The target is 5-hydroxyisourate hydrolase from Halalkalibacterium halodurans: MSGKVTTHVLDTSCGKPAAGVVVELWRIVEGGESELLTKAVTNQDGRLDKPLLTENKMARGVYELRFQVGDYFLRNGFVNQAYPFLHVIPVRFGLEDVNEHYHVPLLVAPGGYSTYRGS

The starting design is an 83-residue minibinder: MSLREFVLRILEGLGVSDPEVEEEVKEYPDYTVYVYDVKYNDKTYRVVVDKDNDGRLHIAFVSLDDNPYIYRSLTVRESDINQ

Folding the sequences together gives this model.
Amino acid sequence: MSGKVTTHVLDTSCGKPAAGVVVELWRIVEGGESELLTKAVTNQDGRLDKPLLTENKMARGVYELRFQVGDYFLRNGFVNQAYPFLHVIPVRFGLEDVNEHYHVPLLVAPGGYSTYRGS
Amino acid sequence: MSLREFVLRILEGLGVSDPEVEEEVKEYPDYTVYVYDVKYNDKTYRVVVDKDNDGRLHIAFVSLDDNPYIYRSLTVRESDINQ
Repeated sequence: MSGKVTTHVLDTSCGKPAAGVVVELWRIVEGGESELLTKAVTNQDGRLDKPLLTENKMARGVYELRFQVGDYFLRNGFVNQAYPFLHVIPVRFGLEDVNEHYHVPLLVAPGGYSTYRGS
Repeated sequence: MSLREFVLRILEGLGVSDPEVEEEVKEYPDYTVYVYDVKYNDKTYRVVVDKDNDGRLHIAFVSLDDNPYIYRSLTVRESDINQ
């Protein structure tokens, strides 16, 4: 089985998948630099049409998901503030086994979020 | 116990007793979402459950005040509550 990195986003304030959330996957390297690997947007099911990372691109290391939820909340009228409390949510995780599926969902509301390793 | 009963038992521990409960279930390709809207003392408490295909439940307790937020979450296996 080839490894991959995936996610989905649930908007808990309306109880529905969060469509149109920009999600980025970054590689974190020693020396403080980070490299953007993939950028995608959640579909109507709150999922990505393709994995953020798959097969020959899987490599051991430290990665960071970045969910651009502030723009999502503003665009959908859920908040009126120019600077939503949650703007970009980072989730830094380790990729140890390149043959595993790393599914990292996000449950989010304007004032808080929860994440976990799913399957 | 059922997922509904499990959710209500946790809310009872937070002082919510004998509430009005509405449940909505939606299936998506890789997960199922349960939404419980629980009305008690003129407030609505929302509980959102993200069930994966392996029976793992991630449960988020949501305050729907002026600034909605998640104040509690937990992960359990469905098999552990269906005893």

The binder lays its strands across target strand residues H8, L10, G15, P17 and L107, and reaches target loops carrying T12, S13, D45, R47, Y116 and S119. All structures and binding outcomes here are computed, not measured. Each variant is built on and compared with the baseline, the best design so far. Residues belong to the binder unless marked as the target's.

R46 hydrogen-bonds to the backbone of target S13, while H58 touches target L107, S114 and Y116. How does R46->F/H58->Y fare against the starting design?

Result: About equally, by prediction, so the baseline stays. F46 rests on target S13 and C14, and Y58 keeps only target Y116. New packing may offset the lost hydrogen bonding.

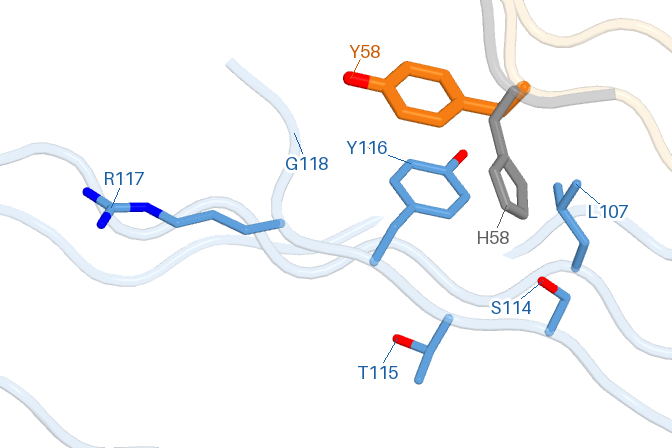
H58->Y near target L107, S114 and Y116, with the old side chain gray, the new one orange and target residues blue. In every panel, a dashed line is a polar contact in that particular model; some don't hold up in repeat predictions, and the text doesn't count them.

K26, on the first strand, has no steady target contact. Does K26->W compromise binding?

Result: Yes, predicted binding suffers. The tryptophan only grazes target G15, and H58 loses its packing against target S114. The large ring seems to find little to hold in this setting.

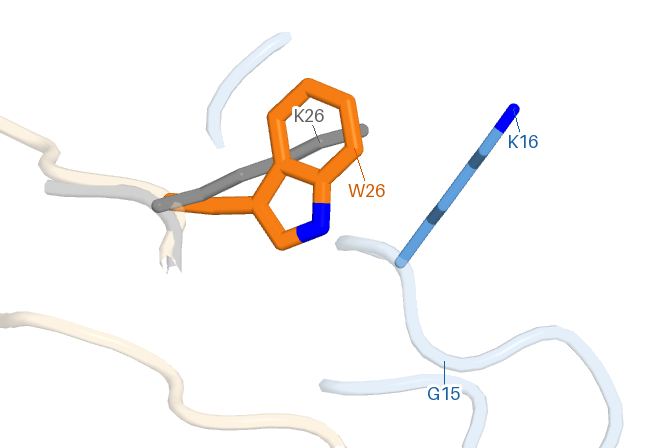
K26->W beside target G15 and K16.

V35 sits against target G15, and R56 brushes target R117 and G118. Should V35->T/R56->N bind worse than the baseline?

Result: Yes, it is expected to. T35 hardly reaches target G15, and N56 skims target S119. A polar group may suit position 35 poorly, though neither mutation is tested alone.

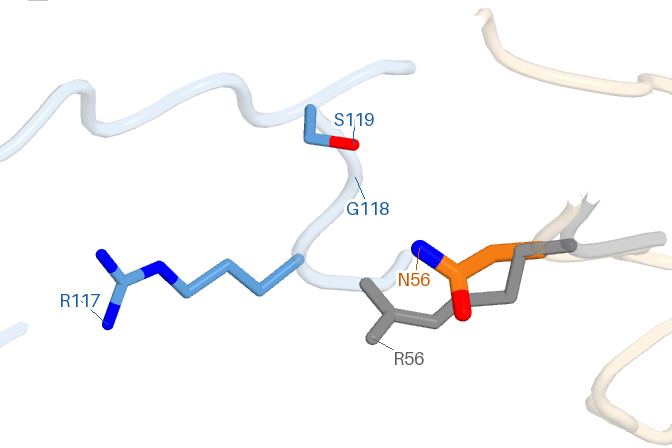
R56->N near target R117, G118 and S119.

V35 covers target G15 from the second strand, and D52 hydrogen-bonds to target S119. V35->L/D52->S: good idea or bad?

Result: Neither, as modelled binding holds steady, and the baseline stays. Leucine preserves the nonpolar contact. S52 loses the hydrogen bond, but the backbones of N53 and D54 pick up target S119, perhaps compensating.

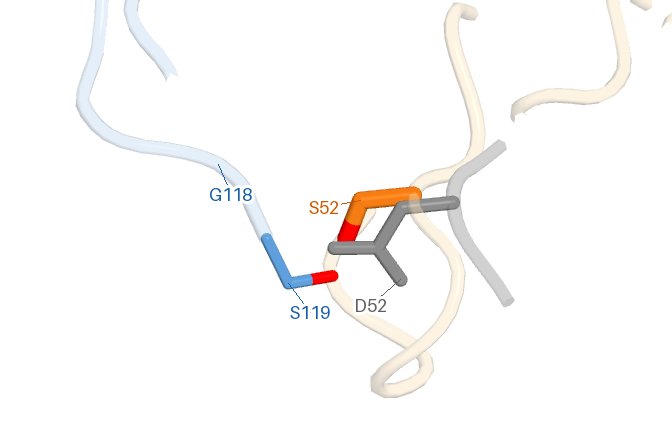
D52->S beside target G118 and S119.

D52 bonds to target S119, and I70, on the fifth strand, lies against target L107 and Y113. How does D52->V/I70->Y compare?

Result: It is predicted to fare worse. V52 meets target Y116, but Y70 finds no lasting partner and P68 loses its backbone bond to target G111. The tyrosine may be too bulky for this edge, although the two effects cannot be separated.

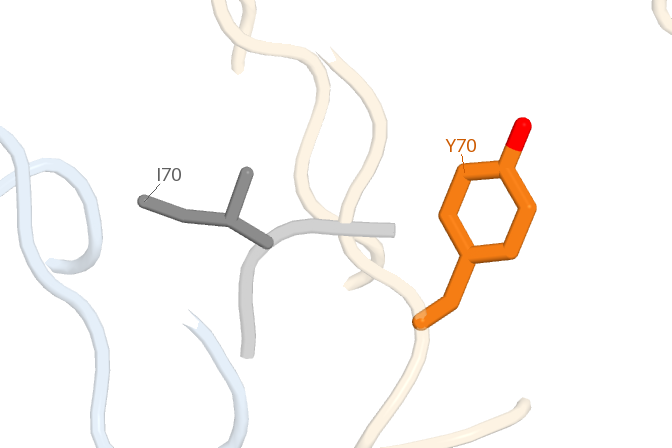
I70->Y, with the old binder laid onto the new pose.

Y31 touches target H8, L10 and R47 and hydrogen-bonds to the backbone of target D45; V35 and V48 meet target G15 and T12, respectively. Does Y31->F/V35->S/V48->A weaken binding?

Result: Yes, in the prediction. Lacking the hydroxyl, F31 loses the hydrogen bond, and it also leaves target L10. S35 scarcely meets target G15, while A48 still reaches target T12. Several small losses may add up.

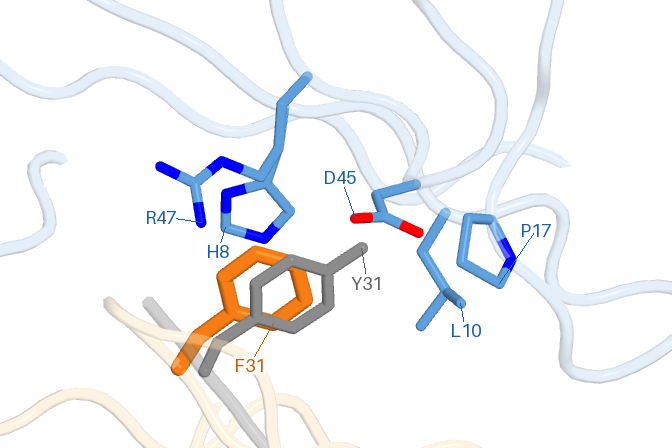
Y31->F among target H8, L10, D45 and R47.

Y28, on the first strand, leans on target P17 and D45. Should we expect weaker binding from Y28->V?

Result: No, it is predicted to bind better and becomes the baseline. Valine keeps only target D45, but K26 now reaches target P17 and the P29 backbone bonds to target R47. The gain may come from how these neighbors settle.

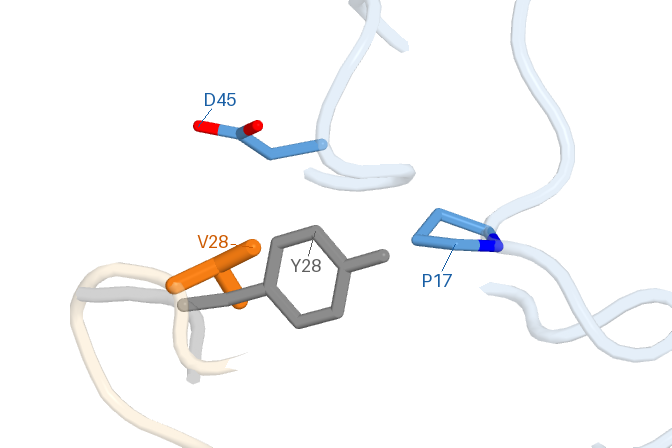
Y28->V beside target P17 and D45.

K26 now touches target P17, and V33, on the second strand, touches target L10. Is K26->W/V33->F a good move or a bad one?

Result: A good one: predicted affinity rises, and both mutations carry forward. Both rings contact target K16 and P17, and F33 retains target L10, plausibly burying more nonpolar surface. K26->W alone hurt earlier, so its effect may depend on its neighbors, or F33 may outweigh it.

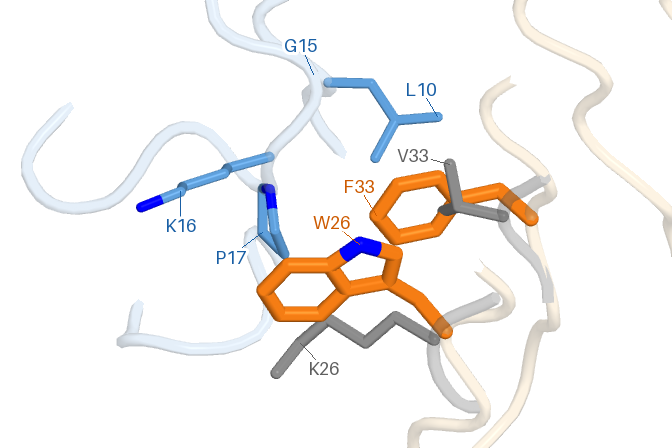
V33->F and K26->W around target L10, K16 and P17.

V28 rests against target D45. How does V28->K fare?

Result: Slightly worse, as computed. Lysine forms a salt bridge with target D45, but P29 loses its bond to target R47 and Y31 slips off target L10. The charge pair apparently fails to repay those losses.

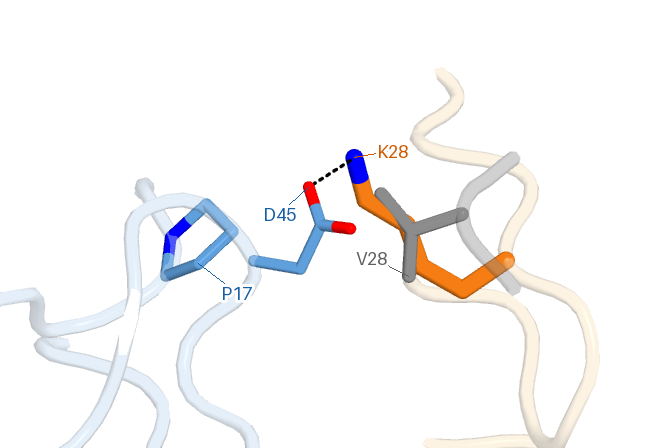
V28->K near target P17 and D45.

F33 spans target L10, K16 and P17. Does F33->W compromise binding?

Result: Yes, modelled binding weakens. Tryptophan gains target H8 and D45 but leaves target K16, while D30 loses its salt bridge to target R47 and Y31 shifts toward target H103. The larger ring probably crowds its neighbors.

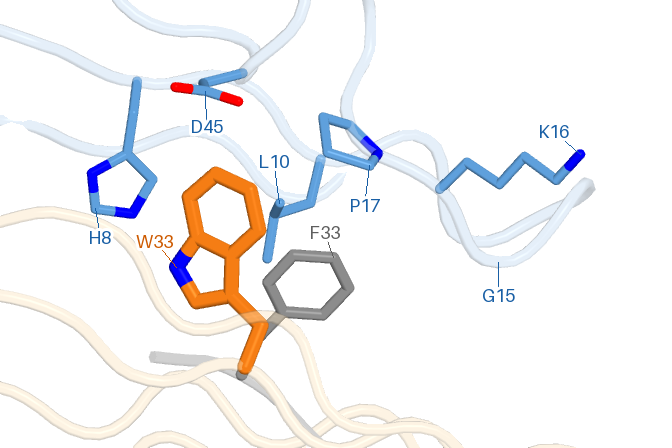
F33->W among target H8, L10, P17 and D45.

S2 sits in a loop with no regular target contact, and V28 meets target D45. Should S2->T/V28->F bind worse?

Result: No, the prediction is about the same, and the baseline stays. T2 remains unengaged. F28 adds target P17 as P29 lets go of target R47, possibly an even trade, so position 28 need not be small.

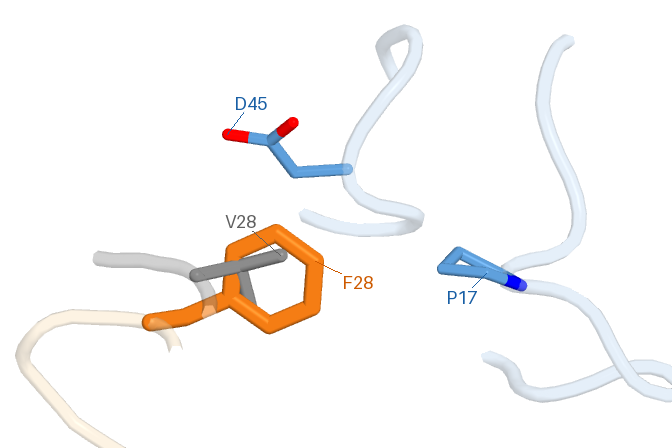
V28->F beside target P17 and D45.

Loop residue N53 hydrogen-bonds with target S119, and I70 nestles against target L107, G112 and Y113. N53->R/I70->V: good idea or bad?

Result: Bad, since predicted binding drops. Arginine only brushes target S119, and the shorter valine trades target L107 for target T12. Either change could be responsible.

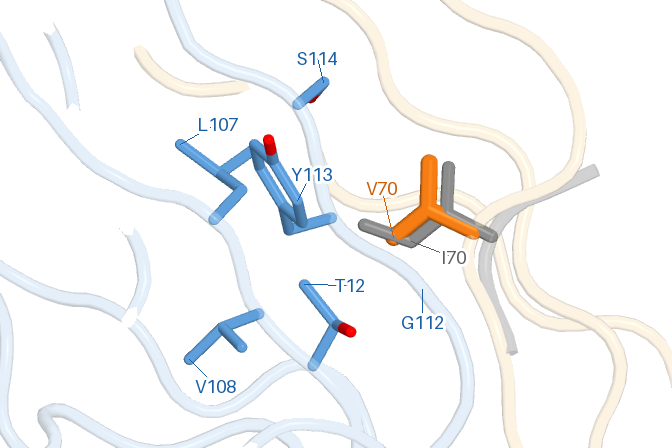
I70->V among target T12, L107, G112 and Y113.

V28 contacts target D45, and F33 covers target L10, K16 and P17. How does V28->F/F33->L compare with the baseline?

Result: Worse, by prediction. L33 keeps the same partners and F28 adds target P17, but D50 loses packing against target L107 and Y116. Because F28 was tolerated earlier, suspicion falls on leucine, which may fill the patch less well than a flat ring.

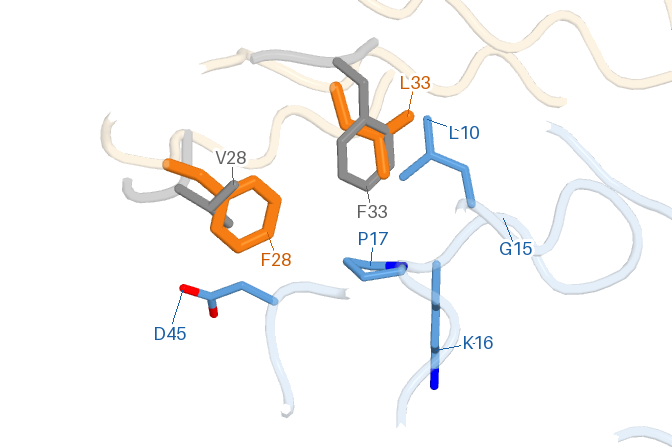
F33->L and V28->F near target L10, K16, P17 and D45.

D50, on the third strand, hydrogen-bonds to target H8 and Y116 and touches target L10 and L107; Y69 lies on target G111. Does D50->F/Y69->H harm binding?

Result: Yes, the predicted loss is large. F50 still touches target H8 and Y116 but cannot hydrogen-bond through its side chain, while H69 keeps target G111. Losing the aspartate's polar pairing is the likelier cause, though it is not isolated.

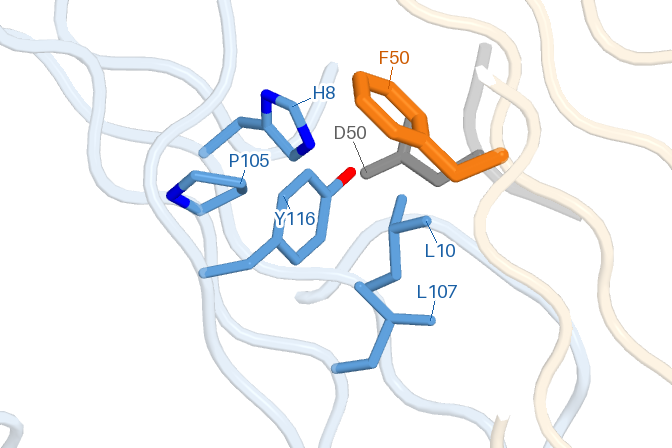
D50->F among target H8, L10, L107 and Y116.

Loop residue P68 touches target S13 and shares a backbone hydrogen bond with target G111. Should P68->S bind worse?

Result: No, it is expected to bind about as well, and the baseline stays. Serine disengages, but Y71 moves onto target T12, L107 and A109, which may make up the difference.

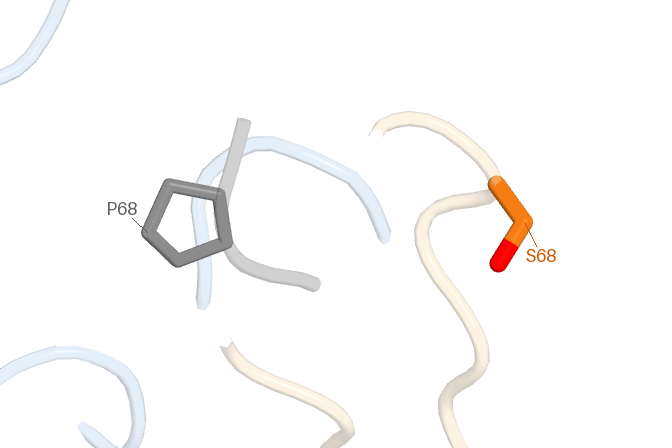
P68->S, with the old binder laid onto the new pose.

F33 lies over target L10, K16 and P17, and P68 meets target S13 and G111. Is F33->L/P68->K good or bad for binding?

Result: Bad, with a steep predicted drop. L33 retains its partners, but K68 has no stable contact, W26 leaves target K16, and R46 loses target T12 and G15. Disturbing two parts of the interface may compound the cost.

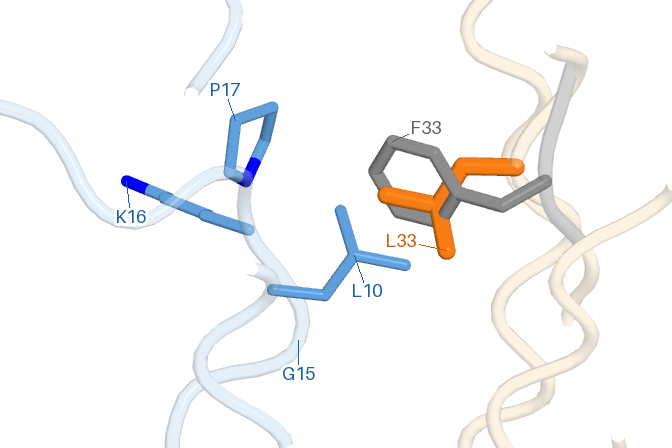
F33->L beside target L10, K16 and P17.

W26 rests on target K16 and P17. How does W26->R fare?

Result: About equally in the model, so tryptophan stays. Arginine keeps target P17 and forms a salt bridge with target D45, perhaps balancing the hydrogen bonds that H58 and S73 lose with target S114.

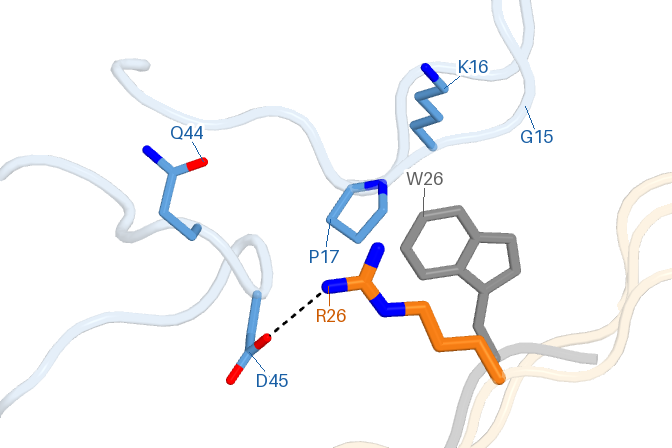
W26->R near target K16, P17 and D45.

N53 hydrogen-bonds with target S119, while Y71 on the fifth strand and N82 near the chain's end have no steady target partners. Does N53->K/Y71->M/N82->L compromise binding?

Result: No, predicted binding strengthens slightly, and all three are kept. K53 preserves the bonds to target S119, M71 and L82 stay unengaged, and L64 gains target S13. The contacts do not clearly explain the improvement.

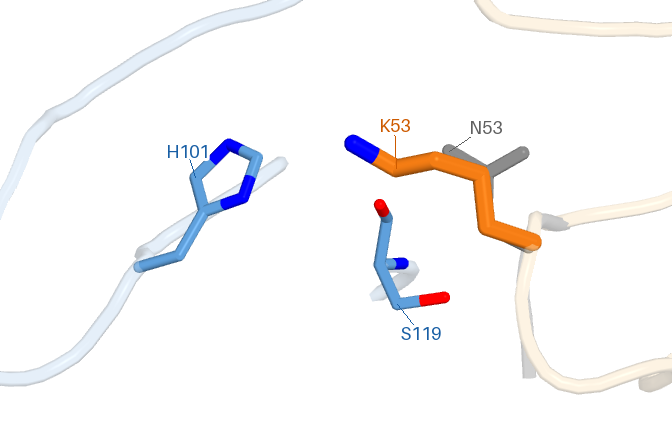
N53->K near target H101 and S119.

The best design combines K26->W/Y28->V/V33->F/N53->K/Y71->M/N82->L and is predicted to bind far better than the start: MSLREFVLRILEGLGVSDPEVEEEVWEVPDYTFYVYDVKYNDKTYRVVVDKDKDGRLHIAFVSLDDNPYIMRSLTVRESDILQ

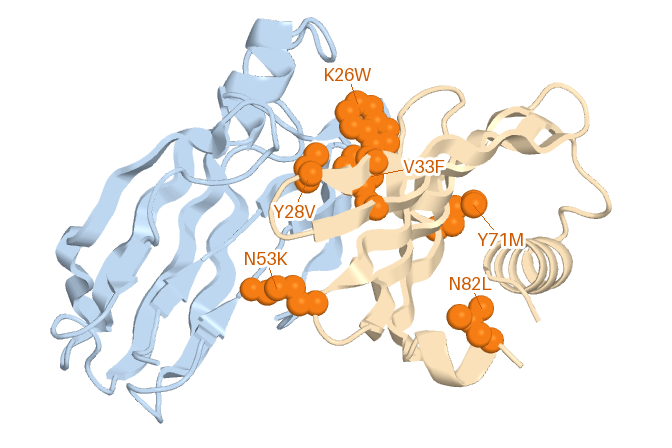
The final complex, with the target pale blue, the binder pale orange and side chains that differ from the start as orange spheres.

The predictions favor a binder that covers target L10, K16 and P17 with well-fitted nonpolar surface. Phenylalanine suits position 33, where tryptophan and both leucine-containing variants do worse. With F33 present, position 26 accepts tryptophan or arginine. At 28, valine beats tyrosine, phenylalanine is tolerated, and lysine costs a little despite its salt bridge.

Elsewhere the evidence comes mostly from combined mutations. It favors keeping aspartate at 50 to bond with target H8 and Y116, tyrosine at 31 to reach the backbone of target D45, valine or leucine at 35, isoleucine at 70, and hydrogen bonds from positions 52 to 54 to target S119. The changes to avoid appear to be small polar residues at 35, bulky rings at 50 or 70, and any new contact that displaces a well-placed neighbor without making up the loss.